Q: The target is a DUF1652 domain-containing protein from Pseudomonadaceae: MMSVLEQRHIVECAFLPLACSCSIDGSESVTIQIRDPVTAQVYLNVTGISRAELSTSRQISQLVMQLRQDLRTLNSGTAVQRA

The starting design is a 94-residue minibinder: NNLSGSASAEVEGNFAMFFYEDEDGEERLLMVMELEPEDPRATRRTFRELKRRLRELYADDPREARAARRLIREMEDMFDDIMEEMRRRRRRRQ

Modelled complex:
């Protein structure tokens, strides 16, 4: 299993050049926020992700791909919130 | 600690993913990035920044730093192949 530091690093770097912050609290809940790197405008704020959903490299890559697709959908003016 | 094994790459759609297998047989994700076929210069800038951050992650231990540099060289070769394929796909659309 990847360390928390490695997991955060991979996720935060996956959205470059967009700014991404990935926080994991003590309850194993993960929050990912993706922002414009200049204006700090929040494009996506995804809460309630269990740490178990990010336990493997394949799960992390799948999440990244889904969120990148969600960002593309936002170009149509629809906000996306993950439960 | 995770000094054996080679880097490998997978492309799915416009995503490139780079892995290596550690001593315990676990697949470790080194990097995931979105490719932008219409902007190869931006894609190269992103790859350059990702390499820099990977080096920083492992910089504190000389053995890990050396292993990271080796893996990054392997990823550079794979990235060049990926960029060439991206250019071929773009040409076919023209």
């Amino acid at each position: 299993m990847m360390s928390v530091l490695e997991q955060r690093h991979i996720v935060e770097c996956a959205f470059l050049p967009l700014a991404c912050s990935c926080s994991i609290d003590g309850s194993e809940s993960v929050t990912i926020q993706i922002r414009d790197p200049v204006t700090a405008q929040v494009y996506l704020n995804v809460t309630g992700i269990s740490r178990a959903e990010l336990s493997t490299s394949r799960q992390i890559s799948q999440l990244v791909m889904q969120l990148r697709q969600d960002l593309r959908t936002l170009n149509s003016g629809t906000a996306v919130q993950r439960a | 600690n995770n000094l054996s094994g080679s880097a490998s790459a997978e492309v799915e759609g416009n995503f490139a993913m780079f892995f290596y297998e550690d001593e315990d047989g676990e697949e470790r994700l080194l990097m995931v990035m979105e490719l932008e076929p219409e902007d190869p210069r931006a894609t190269r800038r992103t790859f350059r920044e990702l390499k820099r951050r990977l080096r920083e992650l492992y910089a504190d231990d000389p053995r890990e730093a050396r292993a990271a540099r080796r893996l990054i060289r392997e990823m550079e070769d794979m990235f060049d192949d990926i960029m060439e394929e991206m250019r071929r796909r773009r040409r076919r659309r023209q």

How does it sit on the target?

A: Its sheet and first helix lie against a mostly helical surface. On binder strand 3, L29 meets target I10, S57 and I60, V32 meets target A14 and V64, and E34 forms salt bridges with target R68 and R72. Binder helix 1 runs along target L5, H9, C13 and L16. All structures and outcomes here are computed predictions, untested by experiment. Each variant is built on and compared with the reference, the best design so far.

Q: Binder N14, in a loop, has no steady target contact. Is N14D a stronger binder, a weaker binder, or no change?

A: No change is predicted. D14 gains a salt bridge with target R72, but water may compete too well for that pair to add much.

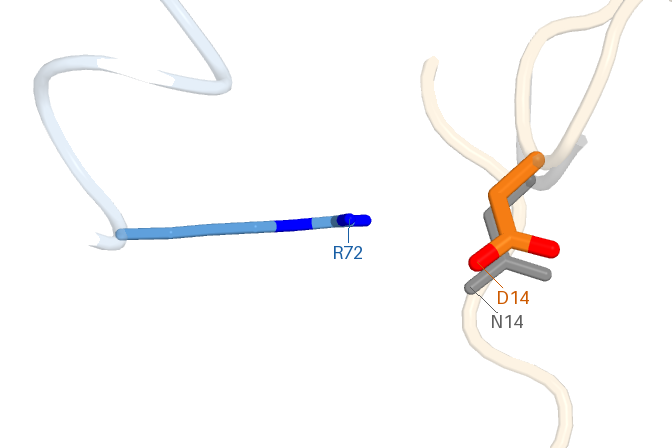
N14D beside target R72, with the old side chain gray, the new one orange and target residues blue. Dashes in these pictures mark polar contacts in a single prediction; the description keeps to bonds found in a majority of the models.

Q: Binder M17 on strand 2 touches target S61, while E85 on helix 2 has no lasting contact. Is M17I+E85F likely to hurt the interaction?

A: No, predicted binding stays about the same. I17 reaches target S61 and M65, and F85 stays off the interface. Binder V32 gains target S61 while binder E49 loses target L16, so the shifts may cancel.

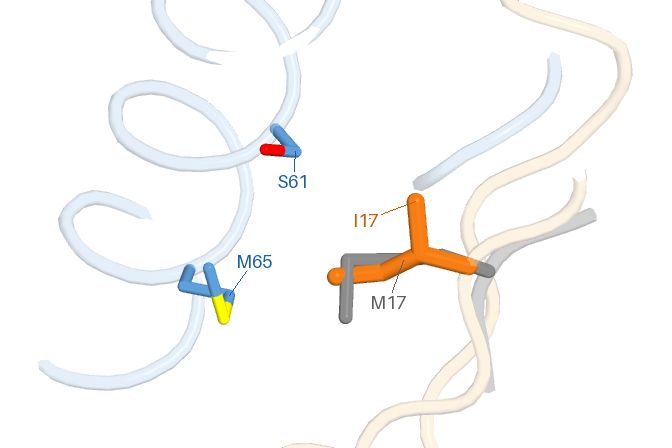
M17I with target S61 and M65.

Q: On binder helix 1, L57 rests against target L5 and H9, and Y58 hydrogen-bonds to target E6. Is L57D+Y58W positive, negative or null for affinity?

A: Strongly negative, by prediction. No reliable bound arrangement emerges. Putting a charge near target E6 and removing the tyrosine hydroxyl could each be costly, but their effects cannot be separated.

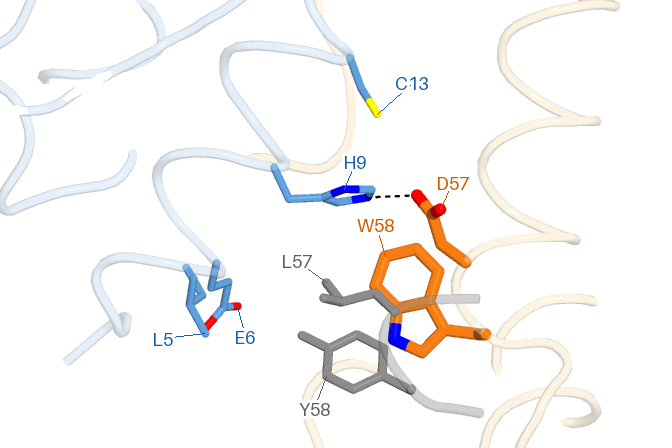
L57D+Y58W with target L5, E6, H9 and C13.

Q: Binder T46 on helix 1 grazes target L16, and F79 on helix 2 has no steady contact. Does binding get worse or better with T46V+F79A?

A: Worse, the prediction says. V46 settles against target L16, but binder L50 loses that contact, and binder E27 loses its backbone hydrogen bond to target S57. Removing the large F79 may loosen the binder's own fold, though neither mutation is isolated.

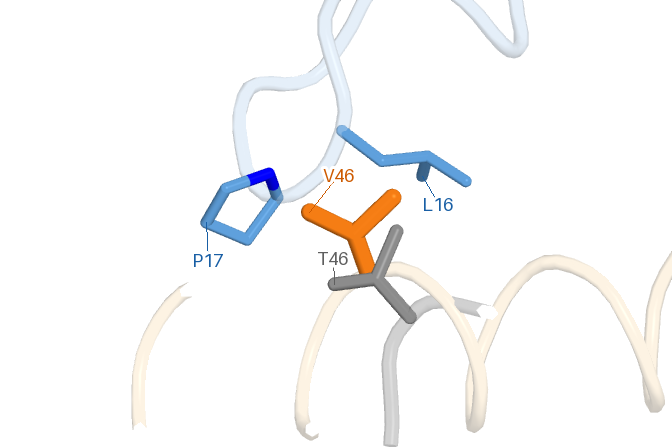
T46V with target L16 and P17.

Q: Binder A68 on helix 2 makes no regular target contact. Where does A68V belong: stronger, weaker or unchanged?

A: Unchanged, as modelled. The valine does not engage the target either.

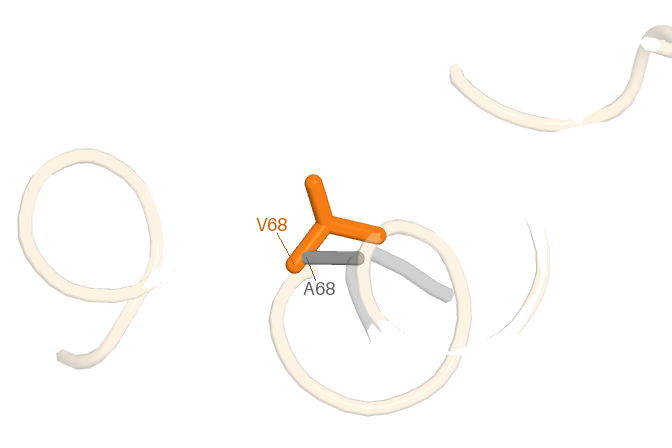
A68V, with no target residue near enough to draw.

Q: Binder R53 on helix 1 lies against target C13 and L16. Would R53Q hurt?

A: No, binding is expected to hold. Q53 keeps those contacts, although binder L50 slips off target L16 and binder E34 packs less against target R68. The positive charge at 53 seems dispensable.

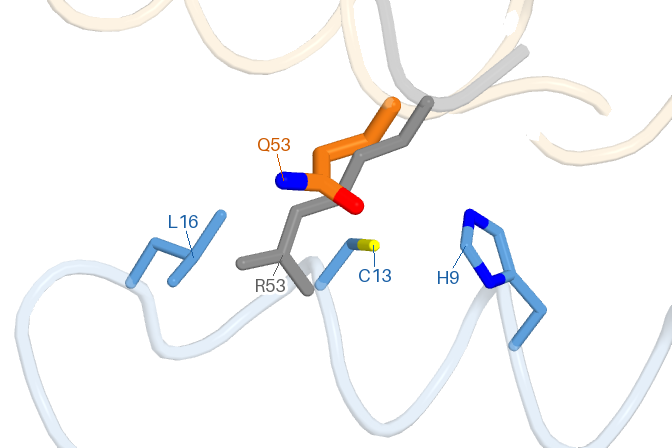
R53Q with target H9, C13 and L16.

Q: Binder F19 on strand 2 touches target S57. How does F19M rate for affinity?

A: Null, as predicted. M19 makes no steady contact, and binder E27 loses its backbone hydrogen bond to target S57, suggesting that neither interaction is essential.

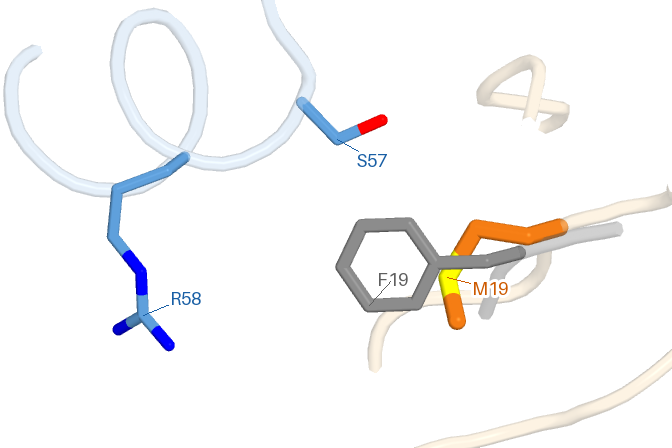
F19M with target S57 and R58.

Q: Back at binder R53, against target C13 and L16, is binding worse or better with R53L?

A: It is predicted to be worse. L53 keeps target C13 but loses L16. Leucine is more hydrophobic, yet apparently lacks the reach of arginine or glutamine.

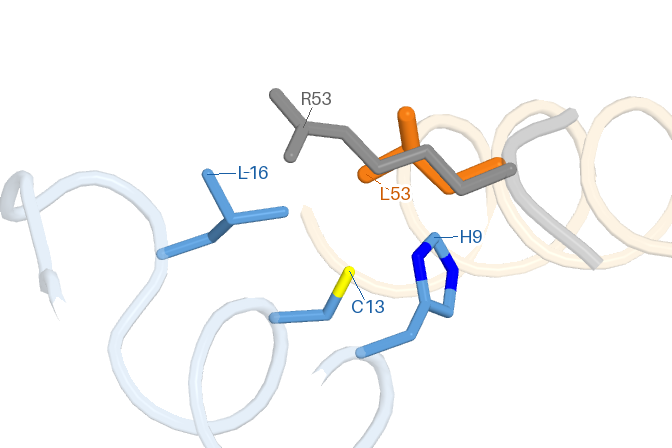
R53L with target H9, C13 and L16.

Q: Does R53I, replacing the same contacts, give a stronger binder, a weaker one, or no change?

A: A weaker one, by prediction. Its placement is too uncertain to read contacts from. Isoleucine branches close to the backbone, which may suit this helical site poorly. The starting design remains the reference.

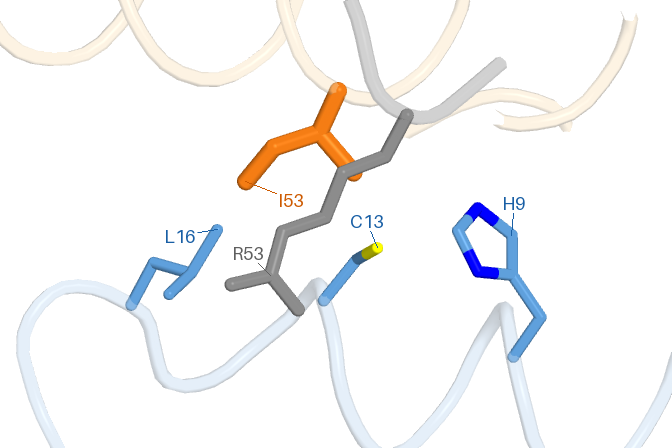
R53I with target H9, C13 and L16.

Q: Binder V32 on strand 3 sits against target A14 and V64. Is V32I likely to hurt?

A: No, it is predicted to help greatly, and it becomes the reference. I32 keeps those contacts and adds target S61, while binder M17 and F19 let go of target S61 and S57, respectively. The extra carbon probably fills a small gap in a largely nonpolar patch.

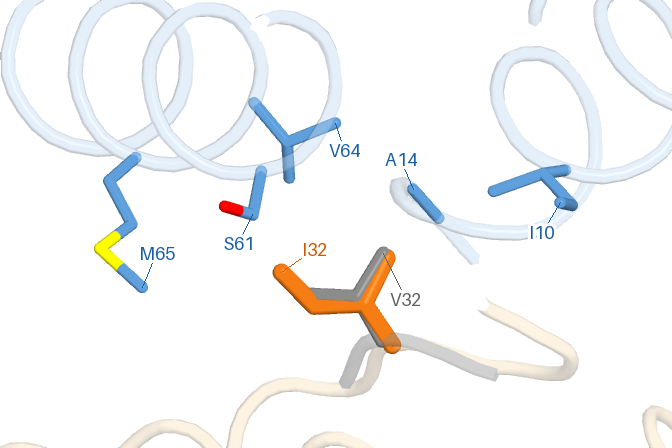
V32I with target I10, A14, S61, V64 and M65.

Q: Binder I32 now touches target A14, S61 and V64. Is I32W positive, negative or null?

A: Strongly negative for predicted affinity. W32 extends to target M65 and R68 as well, but binder E12 and M17 both lose target M65. The large ring probably overfills the space and displaces its neighbours.

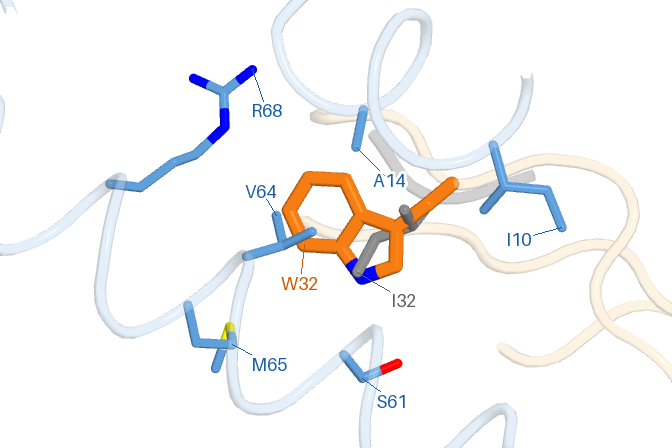
I32W with target I10, A14, S61, V64, M65 and R68.

Q: Binder L29 on strand 3 nestles among target I10, S57 and I60, with a backbone hydrogen bond to that serine. Is L29I worse or better?

A: Far worse, as computed. I29 keeps all of that and adds target M2, and binder I32 gains target I10, so the contacts do not explain the drop. Leucine's particular shape may matter.

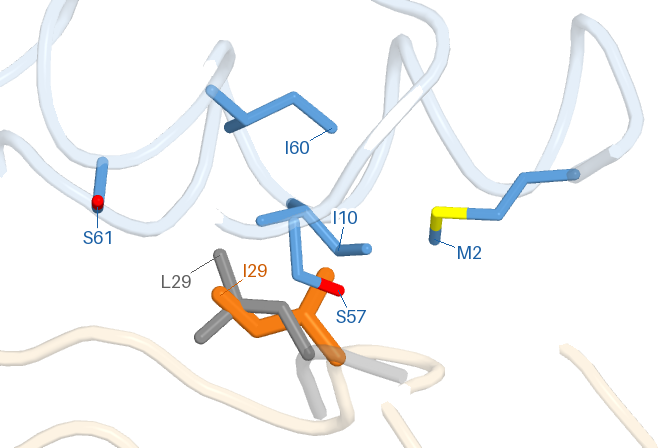
L29I with target M2, I10, S57, I60 and S61.

Q: Binder L57 on helix 1 meets target L5 and H9. Does L57F sort as stronger, weaker or unchanged?

A: Stronger, by prediction, so it joins V32I in the reference. F57 keeps those contacts and adds target E6, though binder I32 loses target A14. A flat aromatic ring plausibly covers this stretch of target helix more fully.

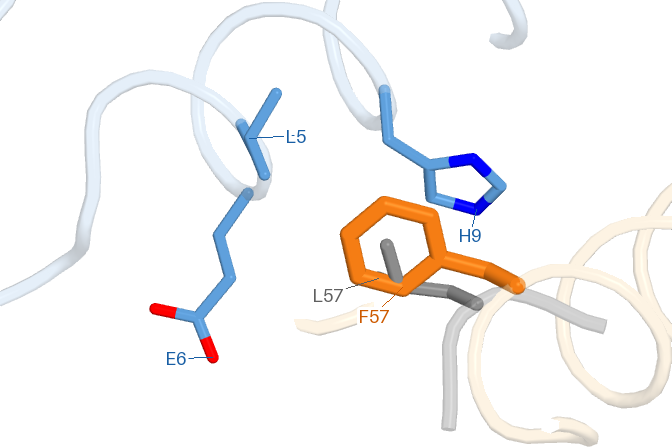
L57F with target L5, E6 and H9.

Q: Binder R53 touches target C13 and L16, and its neighbour L54 only brushes target H9. Would R53D+L54Y hurt the interaction?

A: Yes, it is expected to. D53 keeps target C13 and makes a backbone hydrogen bond with target H9, but loses target L16. Y54 still only skims the histidine. Gains elsewhere, including a salt bridge from binder E27 to target R58, do not compensate. Aspartate may be too short, though the tyrosine could share the blame.

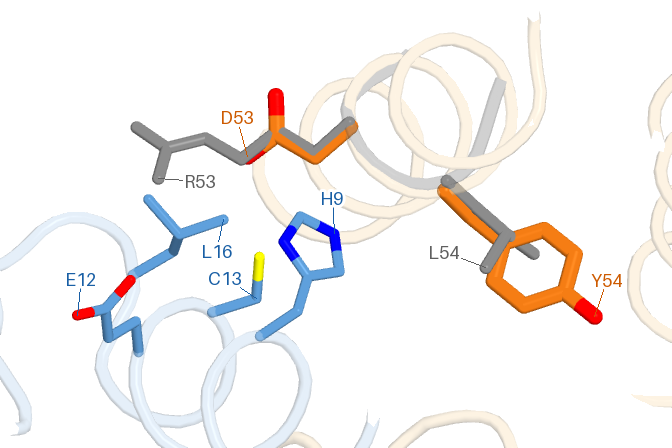
R53D+L54Y with target H9, E12, C13 and L16.

Q: In this reference, binder E10 on strand 1 hardly reaches target R58. How does E10L rate?

A: Null for predicted affinity. L10 has no steady contact, and binder I32 regains target A14. The marginal charge pairing apparently contributes little, and the reference stands.

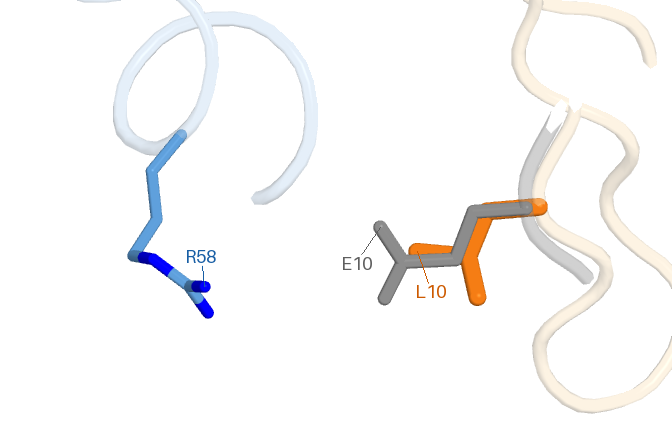
E10L with target R58.

Q: Binder R28 on strand 3 touches target M2 and hydrogen-bonds to the backbone of target M1. Binder T46 grazes target L16 and P17. Does binding get worse or better with R28V+T46V?

A: Better, as modelled, and both mutations enter the reference. V28 keeps target M2 without the hydrogen bond, and V46 rests on target L16. Small nonpolar side chains plausibly suit these greasy partners. Neither earns the credit alone, and T46V also appears in the poorer variant with F79A.

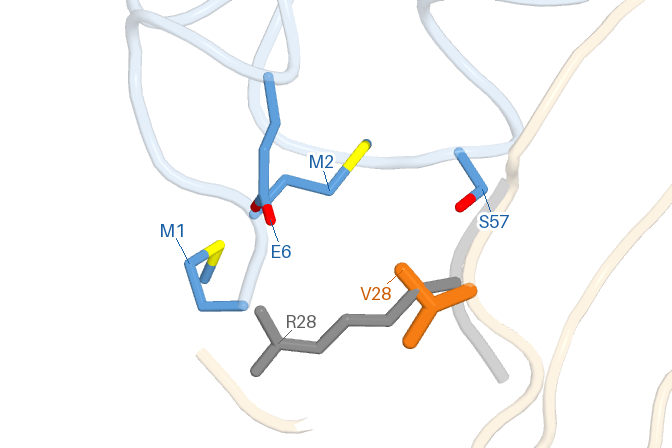
R28V with target M1, M2, E6 and S57.

Q: Binder R53 still lies against target C13 and L16. On this reference, is R53I stronger, weaker or no different?

A: Far weaker, by prediction. I53 holds only target C13, binder V46 also loses target L16, and binder M17 loses target M65. New contacts from binder E10 and F19 around target R58 do not make up for that. Coverage of target L16 again seems important.

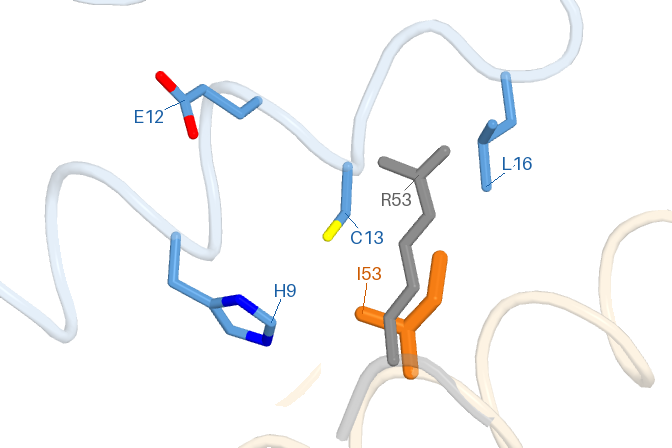
R53I with target H9, E12, C13 and L16.

Q: Binder L30 on strand 3 lightly touches target I10, with R53 placed as before. Is L30W+R53F likely to hurt?

A: Yes, predicted binding falls sharply. W30 makes a backbone hydrogen bond with target H9, and F53 lies on target H9, E12 and C13. Binder positions 49, 50 and 53 all lose target L16, and binder L50 loses target C13 too. Either bulky ring could be pushing helix 1 out of place.

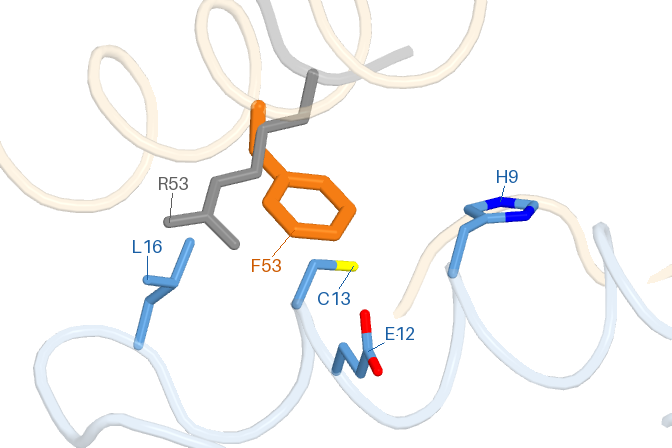
R53F with target H9, E12, C13 and L16.

Q: Binder L29 retains target I10, S57 and I60 and its backbone hydrogen bond. Is L29F positive, negative or null?

A: Negative for computed affinity. F29 keeps the side-chain contacts and adds target M2, but loses the hydrogen bond to target S57. As with isoleucine, the shape probably fits less well than leucine's.

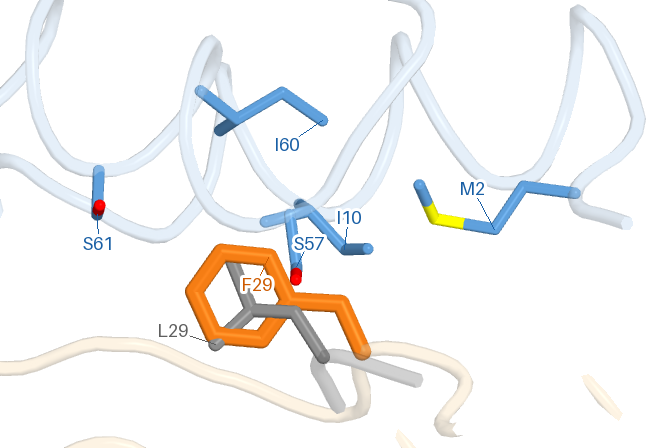
L29F with target M2, I10, S57, I60 and S61.

Q: Which design comes out best overall?

A: The one carrying R28V+V32I+T46V+L57F. It is predicted to bind far better than the start, with a confidently modelled interface. Its sequence is: NNLSGSASAEVEGNFAMFFYEDEDGEEVLLMIMELEPEDPRATRRVFRELKRRLREFYADDPREARAARRLIREMEDMFDDIMEEMRRRRRRRQ

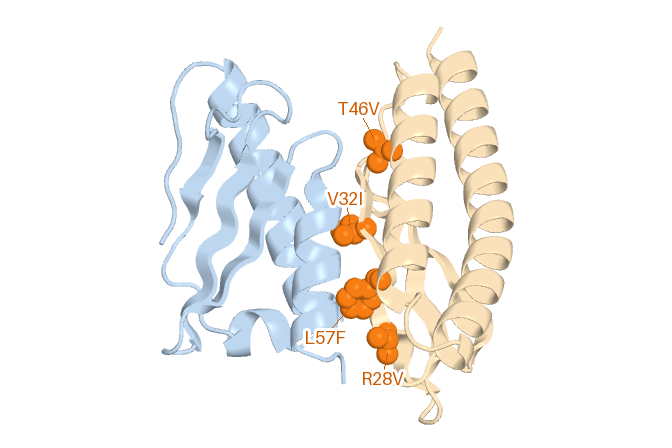
The whole final complex, with the target pale blue, the binder pale orange and the side chains of R28V+V32I+T46V+L57F as orange spheres.

Q: What does this target want from a binder?

A: The predictions favor closely fitted nonpolar side chains on strand 3: leucine at 29 against target I10, S57 and I60, and isoleucine at 32 against target S61 and V64. On helix 1 they favor phenylalanine at 57 over target L5, E6 and H9, and a long, flexible, polar-tipped residue at 53, arginine or glutamine, spanning target C13 and L16. Valines at 28 and 46, facing target M2 and L16, help as a pair.

Around these, binder Y58 hydrogen-bonds to target E6, binder E34 pairs with target R68 and R72, and binder E12, F15 and M17 cover target M65, though no variant isolates their contributions.

The predictions disfavor tryptophan at 32, isoleucine or phenylalanine at 29, and replacements at 53 that give up target L16. Extra contacts alone are a poor guide, since several variants touch more of the target at the mutated position and still fare worse.